# Nanobody substitutions at a helical face of a HEPN domain protein

The target is a RiboL-PSP-HEPN domain-containing protein from Bacillaceae, possibly just one domain of it: MGLQEEAAIILSNGFEEIMDNYNQTALLLNSCDKAASYYHSKTSRITIDTTANIPTDLKLQTDIGTIFAKKQLIEQYEHKLGLKLAKDYLVATIATLDGLMEDLYELSIAHQEPEKTEEQIKRMIRWGDKGIPVDLIVRLPFLKEHKNPKGFKFEDFLNTYEHLRQIRHATVHTKGQLRKRHLSKIHSLEEKMEAKQRDSVQQFYREDKVVLSPLTTFVLRHWCLTFISFITIAIEEATDNQNL

The starting binder was a 126-residue nanobody: QVQLVESGGGLVQAGDSLRLSCAASGRTSGIYSMAWFRQAPGKEREFVAAIDLLFKYTYYADSVRGRFTISKDNAKNTVNLRMNSLKSEDTAIYYCAASRISLFDDVYLPEEYDYWGQGTQVTVSS

In silico complex, binder last:
Amino acid sequence: MGLQEEAAIILSNGFEEIMDNYNQTALLLNSCDKAASYYHSKTSRITIDTTANIPTDLKLQTDIGTIFAKKQLIEQYEHKLGLKLAKDYLVATIATLDGLMEDLYELSIAHQEPEKTEEQIKRMIRWGDKGIPVDLIVRLPFLKEHKNPKGFKFEDFLNTYEHLRQIRHATVHTKGQLRKRHLSKIHSLEEKMEAKQRDSVQQFYREDKVVLSPLTTFVLRHWCLTFISFITIAIEEATDNQNL
Amino acid sequence: QVQLVESGGGLVQAGDSLRLSCAASGRTSGIYSMAWFRQAPGKEREFVAAIDLLFKYTYYADSVRGRFTISKDNAKNTVNLRMNSLKSEDTAIYYCAASRISLFDDVYLPEEYDYWGQGTQVTVSS
């Protein structure tokens, strides 16, 4: 059999990528804590020039090193770097999920329309109002039919996914400022959510500004793993019931 | 319905090893997380270990990490807890629990588990 087994590989790889990225982020956060503690413990004057380690032949004549004194280093390690890591994790995680959805969609086409070439399949990948993941439901209808024991459906996960894509868009394109279009979309999605789900996604912004932190990183990781698990279980149970 | 039956409890001395088993019966094909919890007299029930049956990830409370191992025995269809280097503070009733979803970071929350066994007593004498 090809579809269930290949889908399991795709989903397992996505799971591992999410976990690897989180683990690296967590190790960096731990290093930030240790660096902050280190600089708190120092009594001497310490400065770091961010250009000091650039090899001479790569250093621009106009390089102006940023000199960080002890107090500034502590501020970086205790606060600003954690924010940067949270942004990087969000961007990378959404990219992984986007790739996962595309891979599942391509797999479904390859099995249902084996005459299509890889080039033809890639041209079918569209994001937007009528693309992935909507077309994925059409090709894998058991995803729509599956409901986990907590009562969540695939649509509930898609509502959160689109909410997170709006947060990521604002983070990347409008420097964390949620414009009217972003706010209209995320508020519309929130109206479809139960209170706990809505509270969870509202942690990613305040009023019209994206808010990211180590906490939103933990929330995002958990939700992503739950989403991947939902899809995996839906496929496993469809196969057990011979609905594939 | 799923029924969970624990076995392997008993009286042992500090430093000994013991192996608990949790046998699941009924409609077990829909179980994706399993865990062990324990409760000592006069204390709150606490998380011990969990296993995700889809992704094979294992989880441990800090108090047992490195001493306890949770595993799935596919041949016997049991989830086992191997307990090494037992201490008097490990004395408790050990409960098996199962969930119909992958719990991940929520494995330590008793309210996330759909099915529970009746428990097996483990007593560690000093």

The site was mostly helical, formed by target residues from L11 to M19 and from F218 to N241, with a loop from H146 to F152 alongside. The nanobody approached it with all three CDRs, numbered here sequentially along the chain rather than by an antibody scheme. Every structure and effect on binding described below was computed, not measured.

Each step was compared with the parent sequence, meaning the best design up to that point.

## The CDR3 contacts and their neighbours

Step 1 was G30H/R100V/D105Q/D106P. In the binder's CDR3, R100 had rested on target P149, D105 had formed a salt bridge with target R221, and D106 had grazed target H222. G30, in CDR1, had no consistent contact. Computed binding went down sharply, and the nanobody could no longer be placed reliably. Losing the salt bridge or constraining CDR3 with proline might have contributed, but the substitutions could not be judged separately.

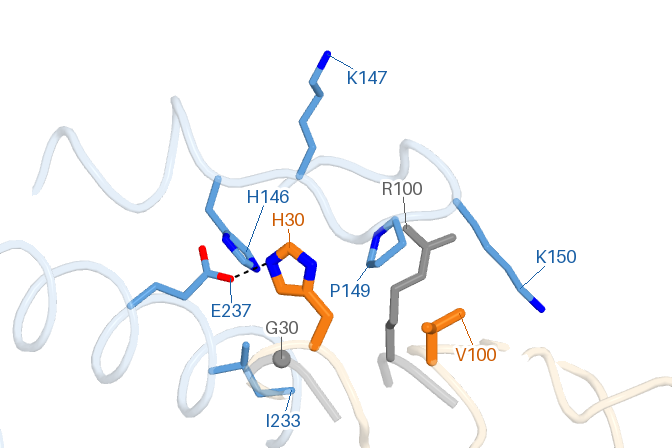
G30H and R100V near target P149, K150, I233 and E237, with old side chains in gray, new ones in orange and target residues in blue. Dashes in these pictures mark polar contacts in a single prediction; a bond that most other predictions lack is treated as absent in the text.

Step 2 combined L54V/D105E. The binder's L54, in CDR2, had packed against target T232 and I233, while D105 had paired with R221. The pair was predicted to be severely damaging, leaving no dependable binding geometry. Both substitutions preserved chemical character while altering reach, so valine may have fallen short of the helix, or glutamate may have been too long for its place.

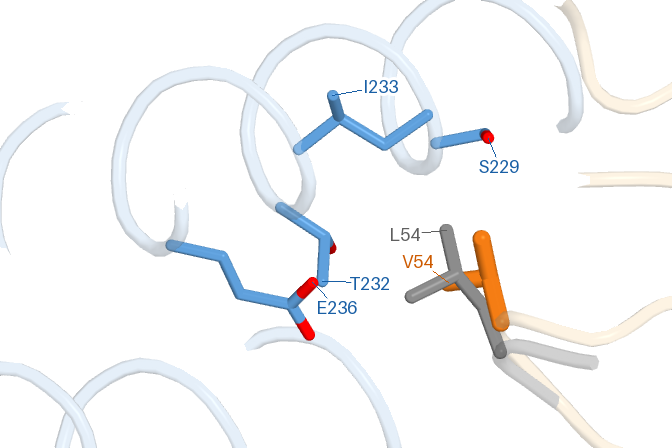
L54V beside target S229, T232, I233 and E236.

Step 3 introduced F104Y/D106L. Binder F104 had sat among target F15, L225, T226 and S229, and D106 at the margin of H222. This variant ranked far worse, and its placement was uncertain. A tyrosine hydroxyl could have been costly to bury in that largely nonpolar patch, although the leucine might also have been responsible.

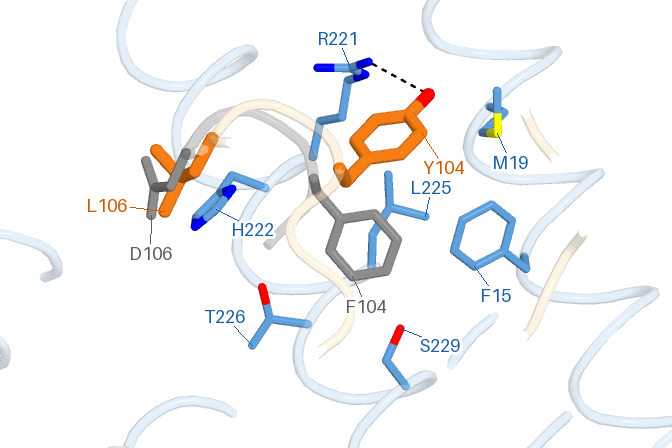
F104Y and D106L with target F15, H222, L225, T226 and S229.

Step 4 was I101W/D106Y. The binder's I101 had lain against P149 and K150 of the target loop, and D106 had only skimmed H222. The modelled interface improved, and this design became the parent sequence. W101 packed against target N148, K150, F152, F230 and I233, while Y106 settled onto H222 and binder F104 lost its contact with T226. The broad indole probably helped by filling the space between loop and helix, and tyrosine offered the histidine a ring to pack against. Their individual shares were not resolved.

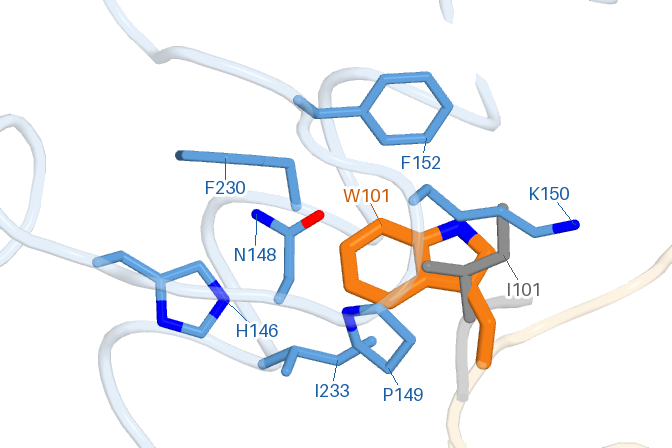
I101W among target N148, P149, K150, F152, F230 and I233.

## CDR1 and the flanks of CDR3

Step 5 made S29A/Y32R in CDR1. Binder S29 had just brushed target D240, whereas Y32 had packed on I233 and hydrogen-bonded to E237. The pair was expected to reduce affinity greatly, and no convincing complex emerged. Arginine might seem a good partner for this acidic stretch, but it may have been a poor replacement for a ring that served a hydrophobic and a polar neighbour together.

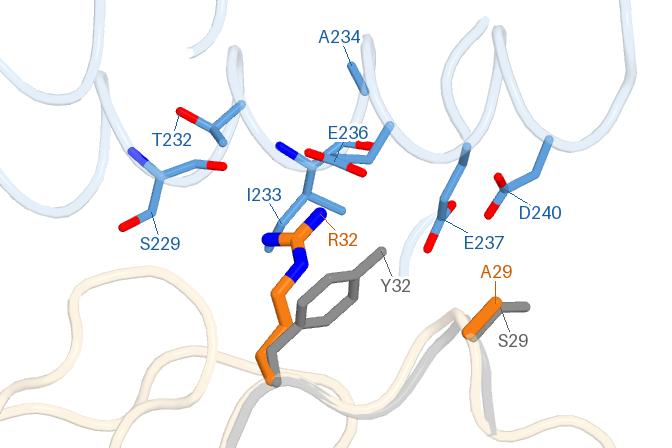
Y32R and S29A near target I233, E236, E237 and D240, with the variant laid onto the earlier design's pose.

Step 6 was Y106R/E112S. The binder's Y106 had leaned on target H222, and E112 had formed a salt bridge with target K150. Computed binding fell steeply, with no trustworthy pose. Both substitutions made CDR3 more positive near a surface carrying K150 and R221, so repulsion may have compounded the removal of the ring and the ion pair.

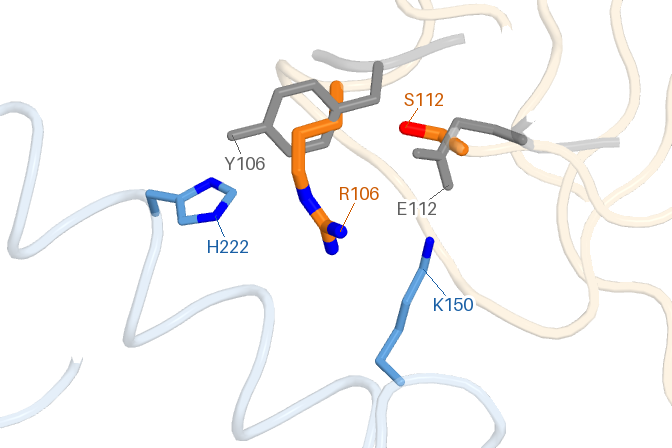
Y106R and E112S with target H222 and K150.

Step 7 paired G30R/S102P. In the parent sequence, G30 had made only glancing contact with target E237, as had S102 with S229 and I233. The combination was predicted to be advantageous and was carried forward. R30 lay along E237 and formed salt bridges with E237 and D240, and P102 packed on I233. Elsewhere, binder L54 gained contact with S229, F55 with S12, and D105 with F218. Arginine plausibly complemented the acidic end of the helix, while proline may have steadied CDR3, though neither was tried alone.

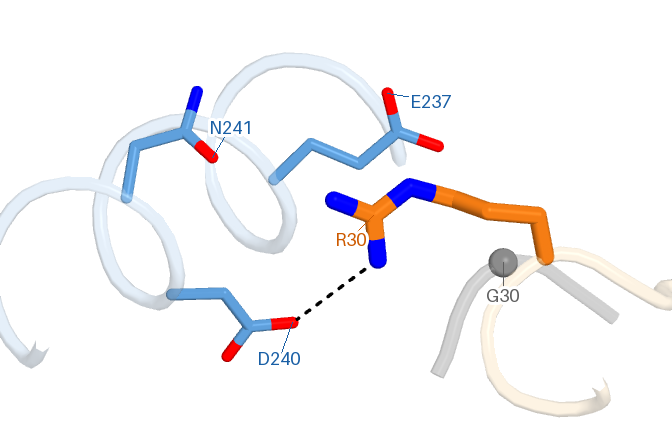
G30R beside target E237, D240 and N241.

## CDR2 and the helix near the target's N-terminus

Step 8 brought in S33Q/F55W/Y57R/V107A. Binder F55 had packed on target S12, F15 and S229, and Y57 on F15 and M19. Neither S33 nor V107 had engaged the target consistently. The variant ranked better, so all four substitutions entered the parent sequence.

W55 spread across target L11, S12, F15, I228 and T232 and hydrogen-bonded to S229. R57 kept the packing on F15 and M19 and added a salt bridge with E16. Each apparently supplied a polar interaction without giving up nonpolar contact, as an indole or a long arginine side chain can. Q33 and A107 still lacked steady target contacts, making CDR2 the likelier source of the gain, although indirect effects remained possible.

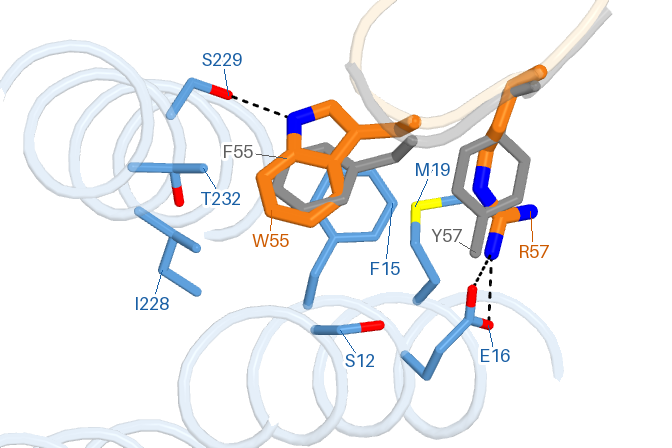
F55W and Y57R against target S12, F15, E16, M19, I228, S229 and T232.

## CDR3 along the long helix

Step 9 was P102L/E112V. The binder's P102 had rested on target I233, and E112 had paired with K150. The modelled interface deteriorated badly, to the point that the nanobody had no well-defined position. Leucine may have been too bulky or too flexible at 102. As in step 6, the charge at 112 was also removed, which hinted that the K150 salt bridge mattered.

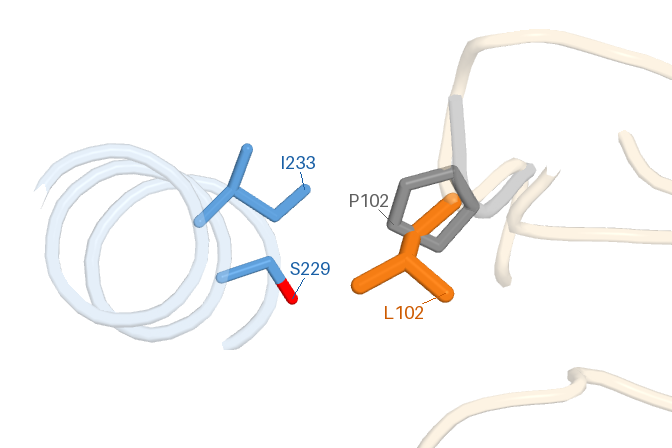
P102L near target S229 and I233, with the variant laid onto the earlier design's pose.

Step 10 tried L103S/D105H. Binder L103 had lightly touched target K150 and H222. D105 had packed on F218, formed a salt bridge with R221 and hydrogen-bonded to H222. The pair was predicted to be tolerated, ranking about level with the parent sequence, which was retained.

H105 packed on F218 and H222 and hydrogen-bonded to R221, S103 remained peripheral, and binder F104 lost contact with H222. A negative charge at 105 therefore seemed dispensable in this background when other contacts replaced it. That also cautioned against blaming step 1 on the salt bridge alone.

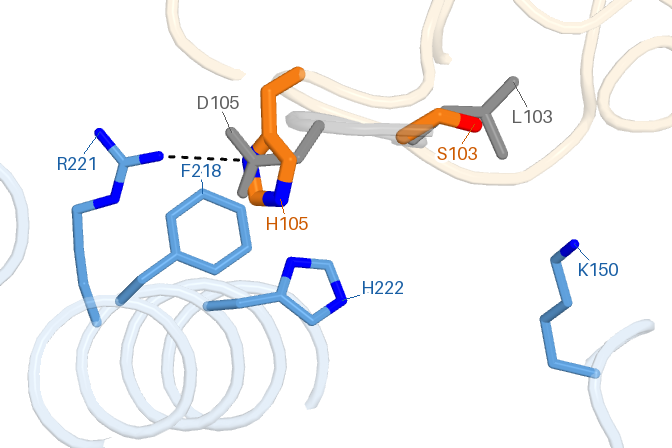
D105H and L103S with target K150, F218, R221 and H222.

Step 11 combined R57Y/P102R, restoring the original tyrosine in CDR2. Binder R57 had contacted target F15, M19 and E16, and P102 had packed on I233. Predicted affinity dropped heavily, and the docking arrangement was unreliable. Tyrosine at 57 had supported a defined complex earlier, so suspicion fell more on placing a long, charged residue beside I233, though the E16 salt bridge was forfeited too.

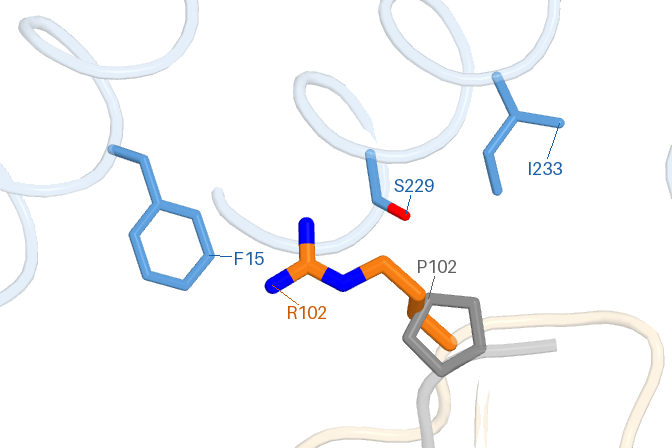
P102R with target F15, S229 and I233.

## The surface around target I233 and E237

Step 12 was Y32T/Y106D. The binder's Y32 had packed on target I233 and hydrogen-bonded to E237, and Y106 had covered H222. This design ranked much worse. T32 scarcely reached I233 and made no bond to E237, while D106 only grazed H222. Binder R30 lost its salt bridge with D240, W55 traded L11 for packing on S229, and W101 traded F152 for T226. Removing both rings seemed to shift the nanobody across the site.

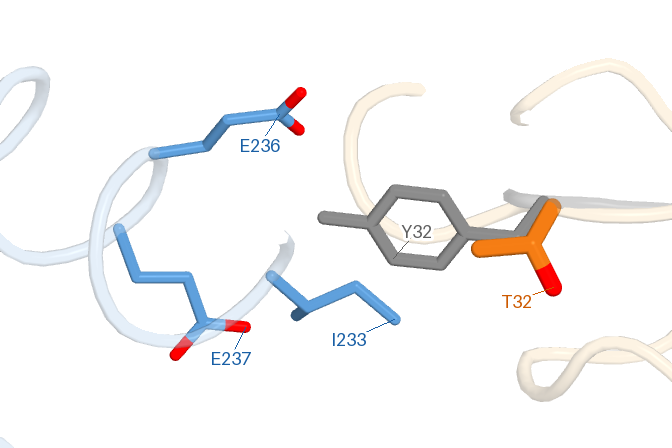
Y32T beside target I233, E236 and E237.

Step 13 made Y32S/L103F. Binder Y32 had engaged I233 and E237, while L103 had sat at the fringe of K150 and H222. The substitutions were predicted to be highly damaging, and no credible pose was found. Serine was probably too short to do tyrosine's job, and phenylalanine may have crowded a position where a small residue had been accepted.

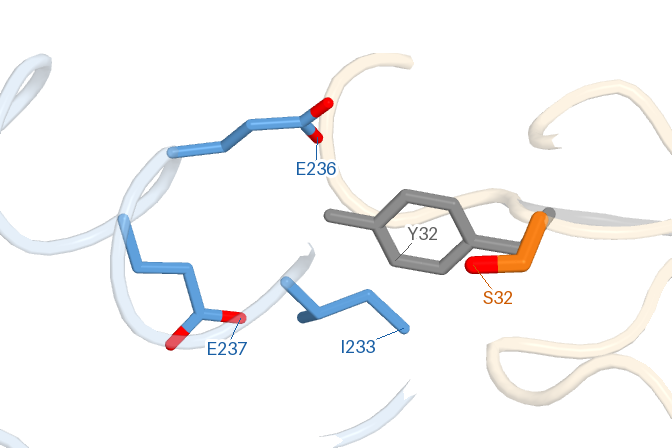
Y32S near target I233, E236 and E237.

Step 14 was Y32S/R57H, replacing the binder residues that had contacted target I233 and E237, and F15, M19 and E16, respectively. Computed binding went down, though less drastically than in step 13. S32 made only faint contact with I233, and H57 kept F15 but lost M19 and E16. Binder R30 exchanged packing on E237 for I233 and added a salt bridge with E236, W55 lost L11, and W101 moved from K150 to P149. These adjustments apparently could not compensate for the shorter side chains. The surviving pose suggested that L103F had added to the previous step's loss.

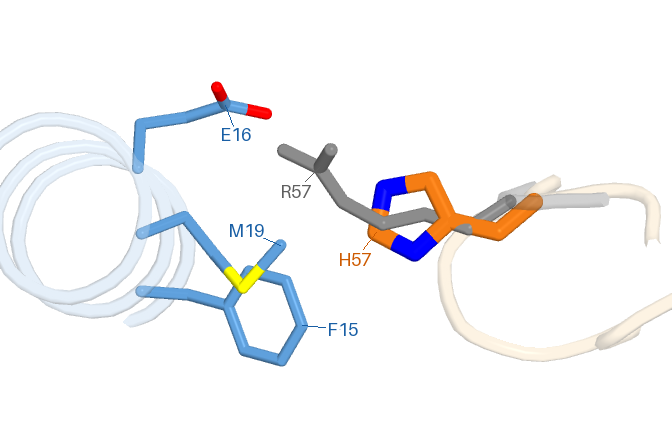
R57H beside target F15, E16 and M19.

## What the target wants from a binder

The best design came from step 8 and carried G30R/S33Q/F55W/Y57R/I101W/S102P/D106Y/V107A. It ranked far above the start, with a confidently modelled interface.

Its sequence was: QVQLVESGGGLVQAGDSLRLSCAASGRTSRIYQMAWFRQAPGKEREFVAAIDLLWKRTYYADSVRGRFTISKDNAKNTVNLRMNSLKSEDTAIYYCAASRWPLFDYAYLPEEYDYWGQGTQVTVSS

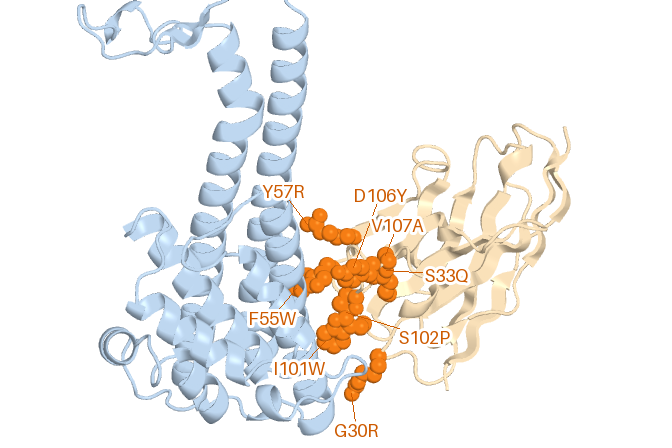
The whole final complex, with the target in pale blue, the binder in pale orange and side chains that differ from the start as orange spheres.

The predictions favored an aromatic core on the binder: W55 between the helices, W101 between the target loop and F230 and I233, F104 on F15 and L225, and Y106 on H222. Around target I233 they favored L54, a compact P102, and Y32, whose hydroxyl also reached E237. At the rim they favored complementary charges, with binder R30 facing E237 and D240, R57 facing E16, and E112 facing K150. Position 105 accepted aspartate or histidine near R221, and 103 accepted leucine or serine.

The modelling argued against replacing Y32 or Y106, putting long side chains at 102, or removing the acid at 112. Even the conservative L54V/D105E pair and the variant containing F104Y fared poorly. Because substitutions always came in groups, these preferences were firmest where several variants agreed, most clearly at Y32.